# Mutating a nanobody against the kinase RsbW

The target is serine-protein kinase RsbW from Blautia.

Target sequence: MKELLVKATKDGMKIVLNTLDALMDSNNCPMKEKMEFLIAFEELFVNIVHYAYGKDIGYVHVLYEIVSDEENIISLKVQLKDRGAAYNPLAKEDPDITLSAAERKLGGLGIFMAKKFLDDITYERSNDENCLAFQKQFKAA

Starting nanobody, numbered sequentially rather than by an antibody scheme: QVQLQESGGGLVQAGGSLRLSCAASGSDISIALMTWYRQAPGKQREWVATMTRYGTTFYASSVEGRFTLSRDNAKNTVYLQMNSLKPEDTAVYYCNLAVHYVAYWGQGTQVTVSS

Predicted complex (target, then binder):
Amino acid sequence: MKELLVKATKDGMKIVLNTLDALMDSNNCPMKEKMEFLIAFEELFVNIVHYAYGKDIGYVHVLYEIVSDEENIISLKVQLKDRGAAYNPLAKEDPDITLSAAERKLGGLGIFMAKKFLDDITYERSNDENCLAFQKQFKAA
Amino acid sequence: QVQLQESGGGLVQAGGSLRLSCAASGSDISIALMTWYRQAPGKQREWVATMTRYGTTFYASSVEGRFTLSRDNAKNTVYLQMNSLKPEDTAVYYCNLAVHYVAYWGQGTQVTVSS
């Protein structure tokens, strides 16, 4: 796996977004799957920005790789690791879709979008480290 | 109930500009994924541009550098500024608002670019 170390900030997120965008383009990822992945990535990274380090500036280790199978299905696999406070974004309940949009904005909207757009997502806390692992599968355009 | 109203379409000569608007009611665009699609006669609907709730924008390669998304959260409205228009940009343009599990579509606005 390749690695990036970035600050847990929106600027750090942009560095990773640009890197993953270029990687998917070099593998001819279709626009729909690329958009779904990058949107999901943004939601997951912003949770780390807001919750892992409080007001402090911490770091995120980003591990990533591209793998292909025998049927030319390409998987982009990513791990986001931080040493902030334990926080499992996947533990939130589904939002109540009968509420208005304003009433639902506090109910974990971003995580439900990420679960919808990603082919797998898991969380683990071990060795004082949060690890959020996820992947997106696509066929080259 | 969420409703989307597109406007700003029309007839323009090649090289010209138009600004499309998508005004939303019943949902807050600041928490939604806002997307423009277009559909030319006899063709499949084509993705044009997307703005995430954090303001990050993505564009189809055919429009990148010519089209710009923006939003006004106070007016609950997303804009698509279309510059250097080509006849190939002729289509009905649709606004899409996605939140949670649900996507909402506007009725579309016609853009016609004459050579």

None of these binders has been made or tested; their structures and binding effects are all predictions.

## The CDR1 and CDR2 loops

What happens when the binder's tyrosine 54 is mutated to leucine and phenylalanine 58 to histidine?

Both lie in CDR2, but their contacts are unknown because the starting design cannot be placed reliably on the target. The variant underperforms in silico and is dropped. Its placement is also uncertain, leaving no structural explanation.

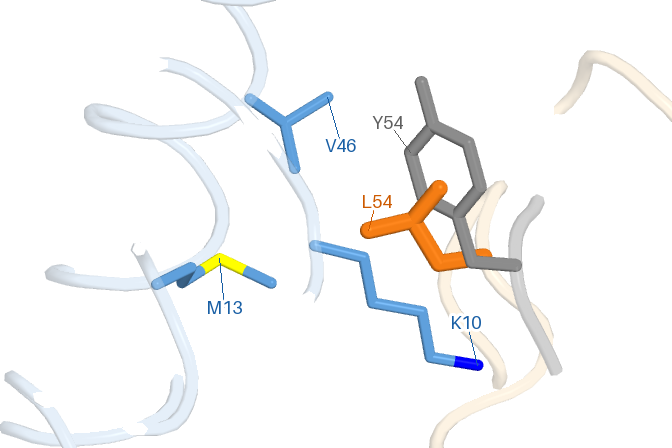
Tyrosine 54 to leucine, with the old binder laid onto the new pose, the old side chain gray, the new one orange, and target Lys10, Met13 and Val46 blue. Only one of the repeated predictions is pictured each time, with dashes for its possible hydrogen bonds; the text counts only contacts that most of the models share.

What about isoleucine 31 to threonine, in CDR1, with phenylalanine 58 to methionine?

Neither original residue has a known partner on the target. Predicted affinity is lower, so the starting sequence remains the working design. Again, no dependable binding geometry emerges to show why.

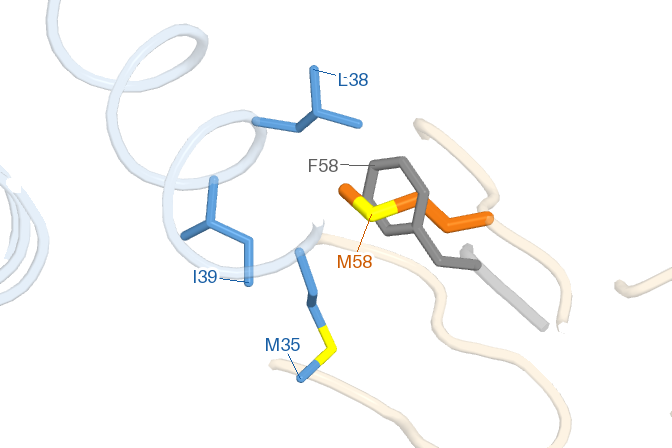
Phenylalanine 58 to methionine, shown with target Met35, Leu38 and Ile39.

How does the binder respond to tyrosine 54 to arginine and phenylalanine 58 to proline?

This variant replaces the same CDR2 aromatics as the first, their contacts still undefined. It is predicted to bind worse and is set aside. Losing the rings or constraining the backbone with proline could be costly, but without a trustworthy pose these are guesses.

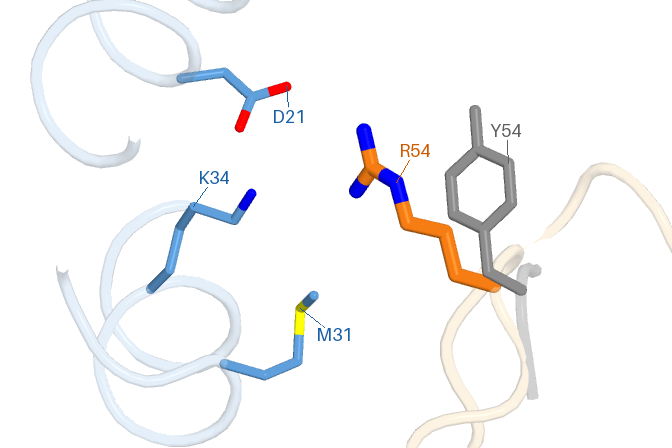
Tyrosine 54 to arginine, with the old binder overlaid on the new pose and target Asp21, Met31 and Lys34 drawn.

## CDR3 and CDR1

What follows from leucine 33 to isoleucine together with histidine 100 to glycine?

The old residues, in CDR1 and CDR3 respectively, have no assignable contacts. The variant outperforms the start in silico and becomes the working design. The binder now has a defined pose, with Ile33 against target Ile39 and Met113, and Gly100 grazing that same methionine. Isoleucine may fit this hydrophobic patch better, or glycine may relieve crowding; their contributions cannot be separated.

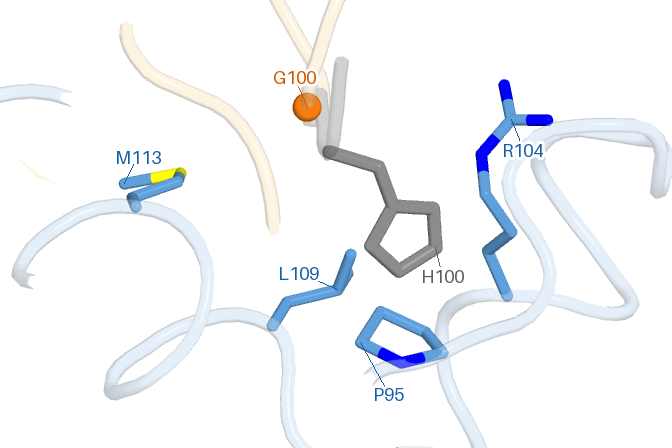
Histidine 100 to glycine, shown with target Pro95, Arg104, Leu109 and Met113.

What does tyrosine 101 to arginine do?

This CDR3 tyrosine rests against target Ile97, Phe112 and Lys116. Predicted affinity is about the same, and the tyrosine stays. Arginine keeps only the contact with Phe112, where its flat, charged end might pair with the aromatic ring well enough to offset the losses.

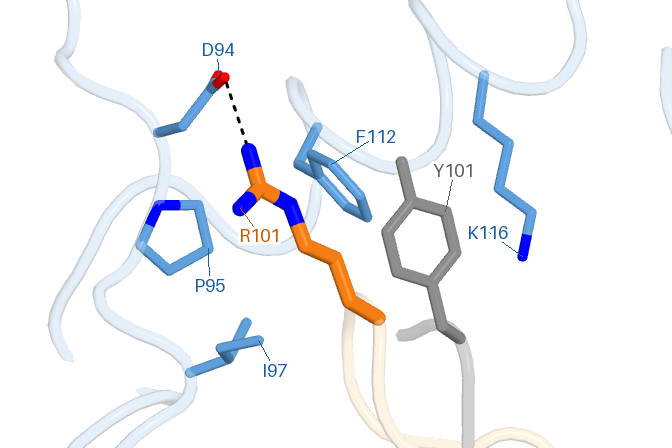
Tyrosine 101 to arginine, shown with target Asp94, Pro95, Ile97, Phe112 and Lys116.

How does isoleucine 31 to histidine compare?

The binder's Ile31 only brushes target Ala101 and Lys105. The variant performs much like the working design in silico and is not adopted. Histidine makes similarly faint contact with target Leu106, suggesting that little depends on this side chain.

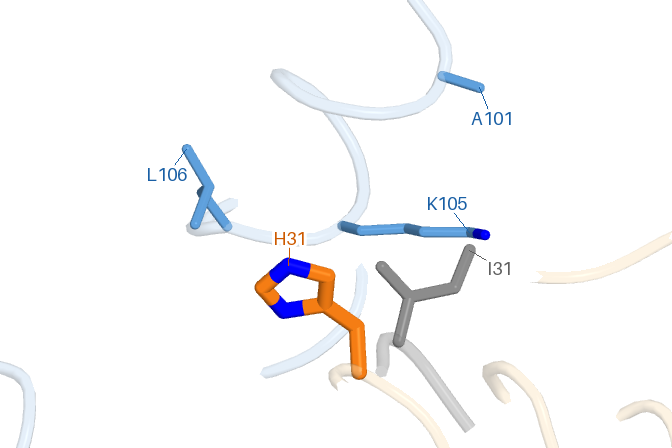
Isoleucine 31 to histidine, shown with target Ala101, Lys105 and Leu106.

And alanine 98 to leucine?

This small CDR3 residue has no consistent contact with the target. The mutation is predicted to improve binding and joins the working design. Leucine just reaches Phe117, on a target helix, so the longer hydrophobic side chain probably fills space that alanine leaves empty. The contact is light, however, and may not be the whole explanation.

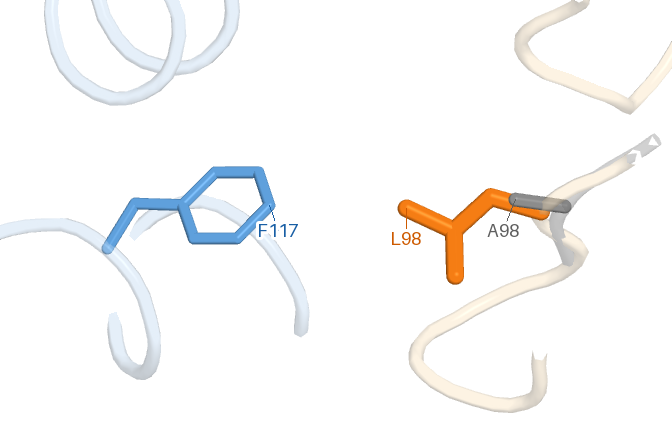
Alanine 98 to leucine, shown with target Phe117.

## CDR2, CDR3 and the target's helices

What comes of mutating threonine 52 to histidine and arginine 53 to lysine?

In CDR2, Thr52 lies against target Glu42 and hydrogen-bonds to it. Its neighbor Arg53 forms a salt bridge with target Glu43, hydrogen-bonds to the backbone of target Leu106, and leans on target Leu109 and Met113. Predicted affinity is far lower, and both mutations are discarded. The binder no longer settles into a reliable pose. Histidine may be too bulky here, and lysine, though still positive, cannot reproduce arginine's spread of hydrogen bonds. Either could be responsible.

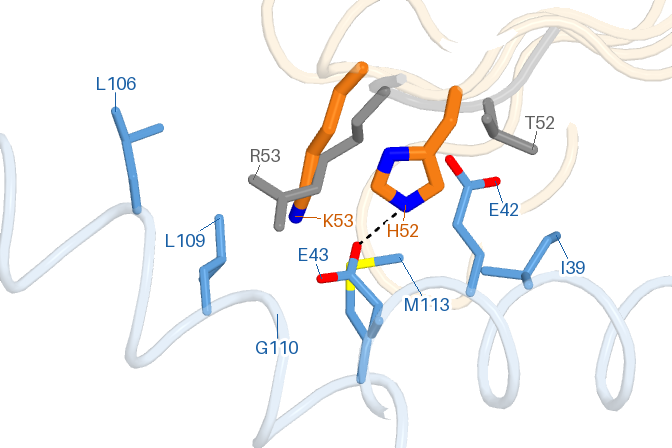
Threonine 52 to histidine and arginine 53 to lysine, with target residues including Glu42, Glu43, Leu106 and Met113.

How do isoleucine 31 to valine and tyrosine 54 to lysine fare together?

Binder Ile31 skims target Lys105 and Leu109, while binder Tyr54 lies across target Glu42, Glu43 and Val46 and hydrogen-bonds to Glu43. The variant is predicted to bind far worse and is rejected. Valine meets target Leu106, and lysine stays against Glu42 and Val46 but loses Glu43. Since position 31 tolerates histidine, losing the tyrosine is the likelier cause. A positive charge near glutamates seems a poor substitute for a well-placed ring and hydrogen bond.

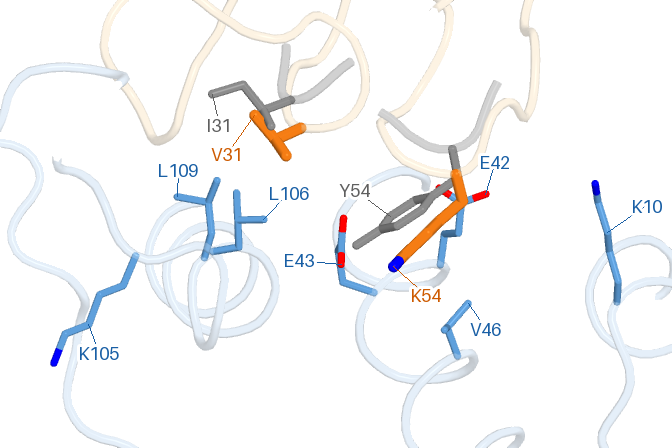
Tyrosine 54 to lysine and isoleucine 31 to valine, with target residues including Glu42, Glu43, Val46 and Leu106.

What does tyrosine 101 to arginine do now that the binder carries Leu98?

Here the tyrosine's only steady partner is target Phe112. The mutation is predicted to impair binding, so it is left out. Arginine touches the same phenylalanine, and the contacts do not explain the decline. A mutation that is neutral in one design need not stay neutral after a nearby change.

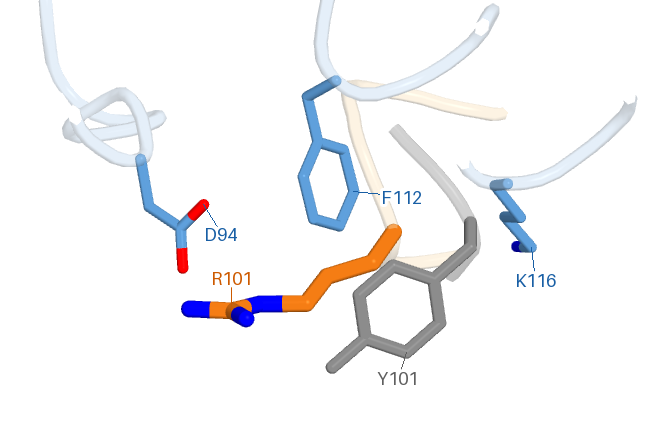
Tyrosine 101 to arginine, shown with target Asp94, Phe112 and Lys116.

What is the effect of threonine 52 to serine with alanine 103 to aspartate?

Binder Thr52 is hydrogen-bonded to target Glu42, whereas Ala103, in CDR3, makes no lasting contact. This variant outperforms the working design in silico and replaces it. Serine keeps the hydrogen bond and sits against target Ile39, and aspartate forms a salt bridge with target Lys116.

The binder also shifts: its framework Trp47 gains contact with target Lys32 and its Phe58 with target Ile39, while its Arg53 leaves target Leu109. The benefit could come from the new charge pair, from a closer fit around the smaller serine, or from both.

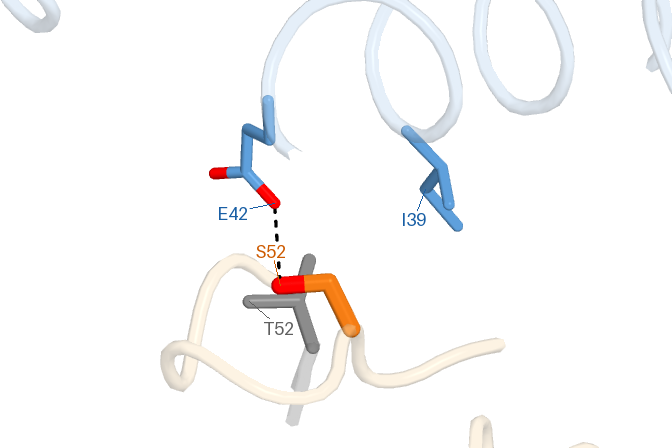
Threonine 52 to serine, shown with target Ile39 and Glu42.

What if phenylalanine 58 is mutated to alanine and glycine 100 to glutamine?

Binder Phe58 covers Met35, Leu38 and Ile39 on a target helix, and binder Gly100 lightly touches target Leu109, Phe112 and Met113. In silico the variant underperforms by a wide margin, and it is dropped. No dependable pose remains. Alanine probably leaves the hydrophobic patch uncovered, and glutamine may crowd a tight spot, though neither effect is isolated.

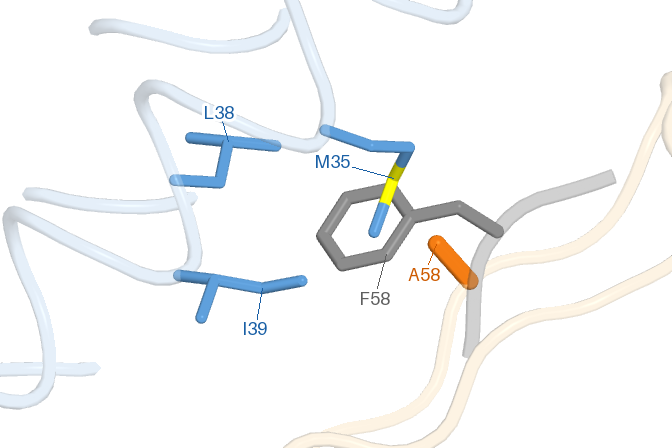
Phenylalanine 58 to alanine, shown with target Met35, Leu38 and Ile39.

## Across the three binding loops

Where do isoleucine 31 to glycine and threonine 56 to arginine lead?

Binder Ile31 now rests on target Lys105 and Leu109, and Thr56, in CDR2, hydrogen-bonds to target Glu42. Predicted binding is essentially unchanged, so the working design stands. Glycine grazes target Lys105 and Met113. Arginine lies against target Leu17 and Glu42, hydrogen-bonds to target Asn18 and forms a salt bridge with target Asp21. These new interactions may merely balance those given up, especially as exposed polar contacts compete with water.

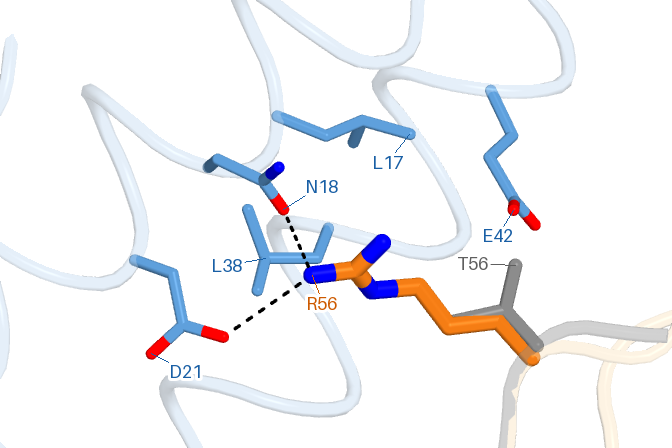
Threonine 56 to arginine, shown with target Leu17, Asn18, Asp21, Leu38 and Glu42.

What about isoleucine 29 to valine?

This CDR1 residue has no regular partner on the target. Predicted affinity stays about level, and the mutation is not kept. Valine has no such partner either, which fits a conservative change away from the contact surface.

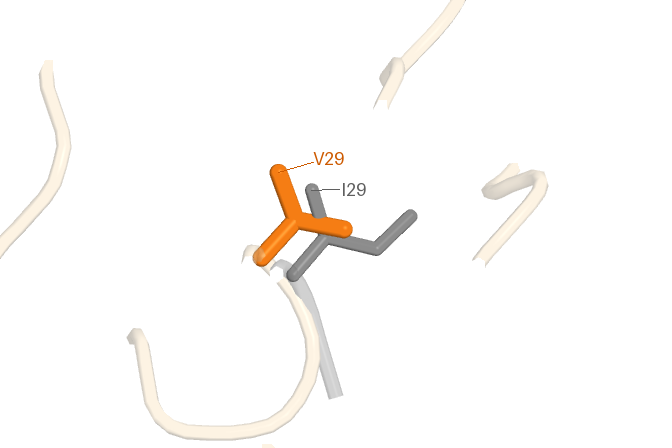
Isoleucine 29 to valine, with no target residue near enough to draw.

How do tyrosine 59 to histidine and valine 102 to methionine perform?

Tyr59, in CDR2, brushes target Met31, and Val102, in CDR3, sits against target Ile97. The variant roughly matches the working design in silico and is passed over. Histidine retains the light touch on Met31, while methionine has no steady contact, suggesting that neither original contact is essential.

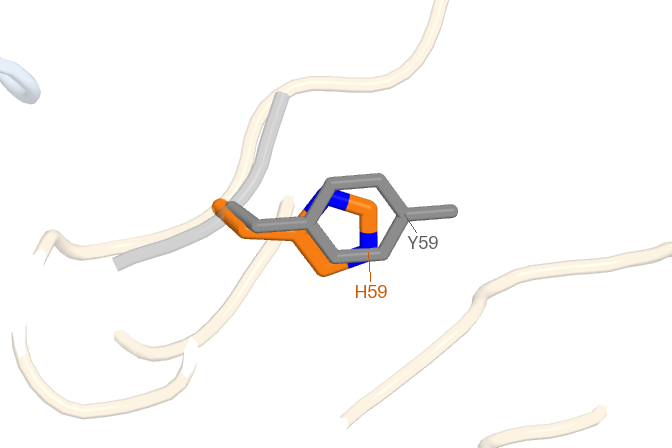
Tyrosine 59 to histidine, with no target residue close enough to show.

What happens with threonine 50 to isoleucine and glycine 100 to leucine?

Thr50, in CDR2, contacts target Met35, and binder Gly100 skims target Leu109, Phe112 and Met113. The pair is predicted to impair binding severely and is not carried forward. Isoleucine still meets Met35 and leucine presses on Leu109, but the binder moves. Its Ile31 and Tyr101 pick up target Ala101 and Lys116 respectively, while its Ser52 and Phe58 lose target Ile39 and its Arg53 loses target Met113. Bulk at position 100 plausibly levers CDR2 out of place, although the isoleucine could contribute.

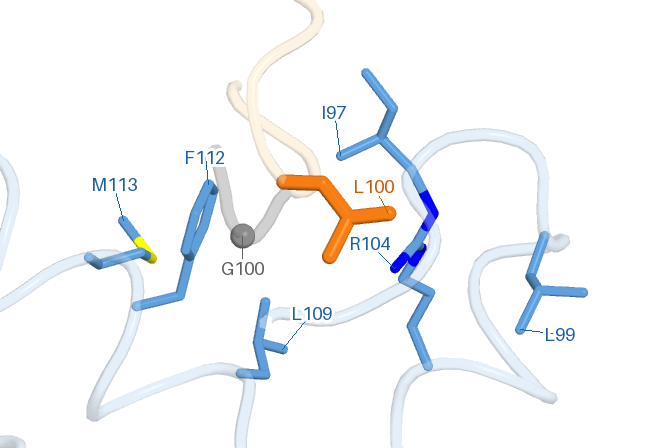
Glycine 100 to leucine, with target residues including Arg104, Leu109, Phe112 and Met113.

## The whole interface

The best design overall combines leucine 33 to isoleucine, threonine 52 to serine, alanine 98 to leucine, histidine 100 to glycine and alanine 103 to aspartate. It is predicted to bind far better than the start, with a confidently modelled interface.

Final sequence: QVQLQESGGGLVQAGGSLRLSCAASGSDISIAIMTWYRQAPGKQREWVATMSRYGTTFYASSVEGRFTLSRDNAKNTVYLQMNSLKPEDTAVYYCNLLVGYVDYWGQGTQVTVSS

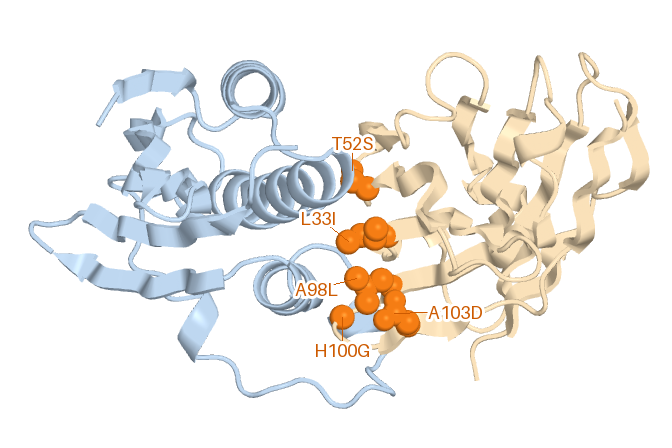
The final complex, with the target pale blue, the binder pale orange and side chains that differ from the start as orange spheres.

What does this target want from a binder?

The predictions favor hydrophobic cover for its helices. Binder Trp47, Thr50 and Phe58 share the surface around target Met35, binder Ile33 spans target Ile39, Met113 and Phe117, and binder Leu98 lies against target Lys116 and Phe117. Of the retained mutations, only that leucine shows a predicted benefit in isolation.

They also favor well-placed polar partners. Target Glu42 takes hydrogen bonds from the binder's small Ser52 and Thr56, while target Glu43 pairs with binder Arg53 and Tyr54. An acidic residue at binder position 103 complements target Lys116, and tyrosine at 101 suits target Phe112.

The changes to avoid, judging from paired mutations, are adding bulk at binder positions 52 or 100, replacing Arg53, and removing the tyrosine or phenylalanine at 54 or 58. Binder positions 29, 31, 59 and 102 appear more tolerant, though no variant that alters them raises predicted affinity.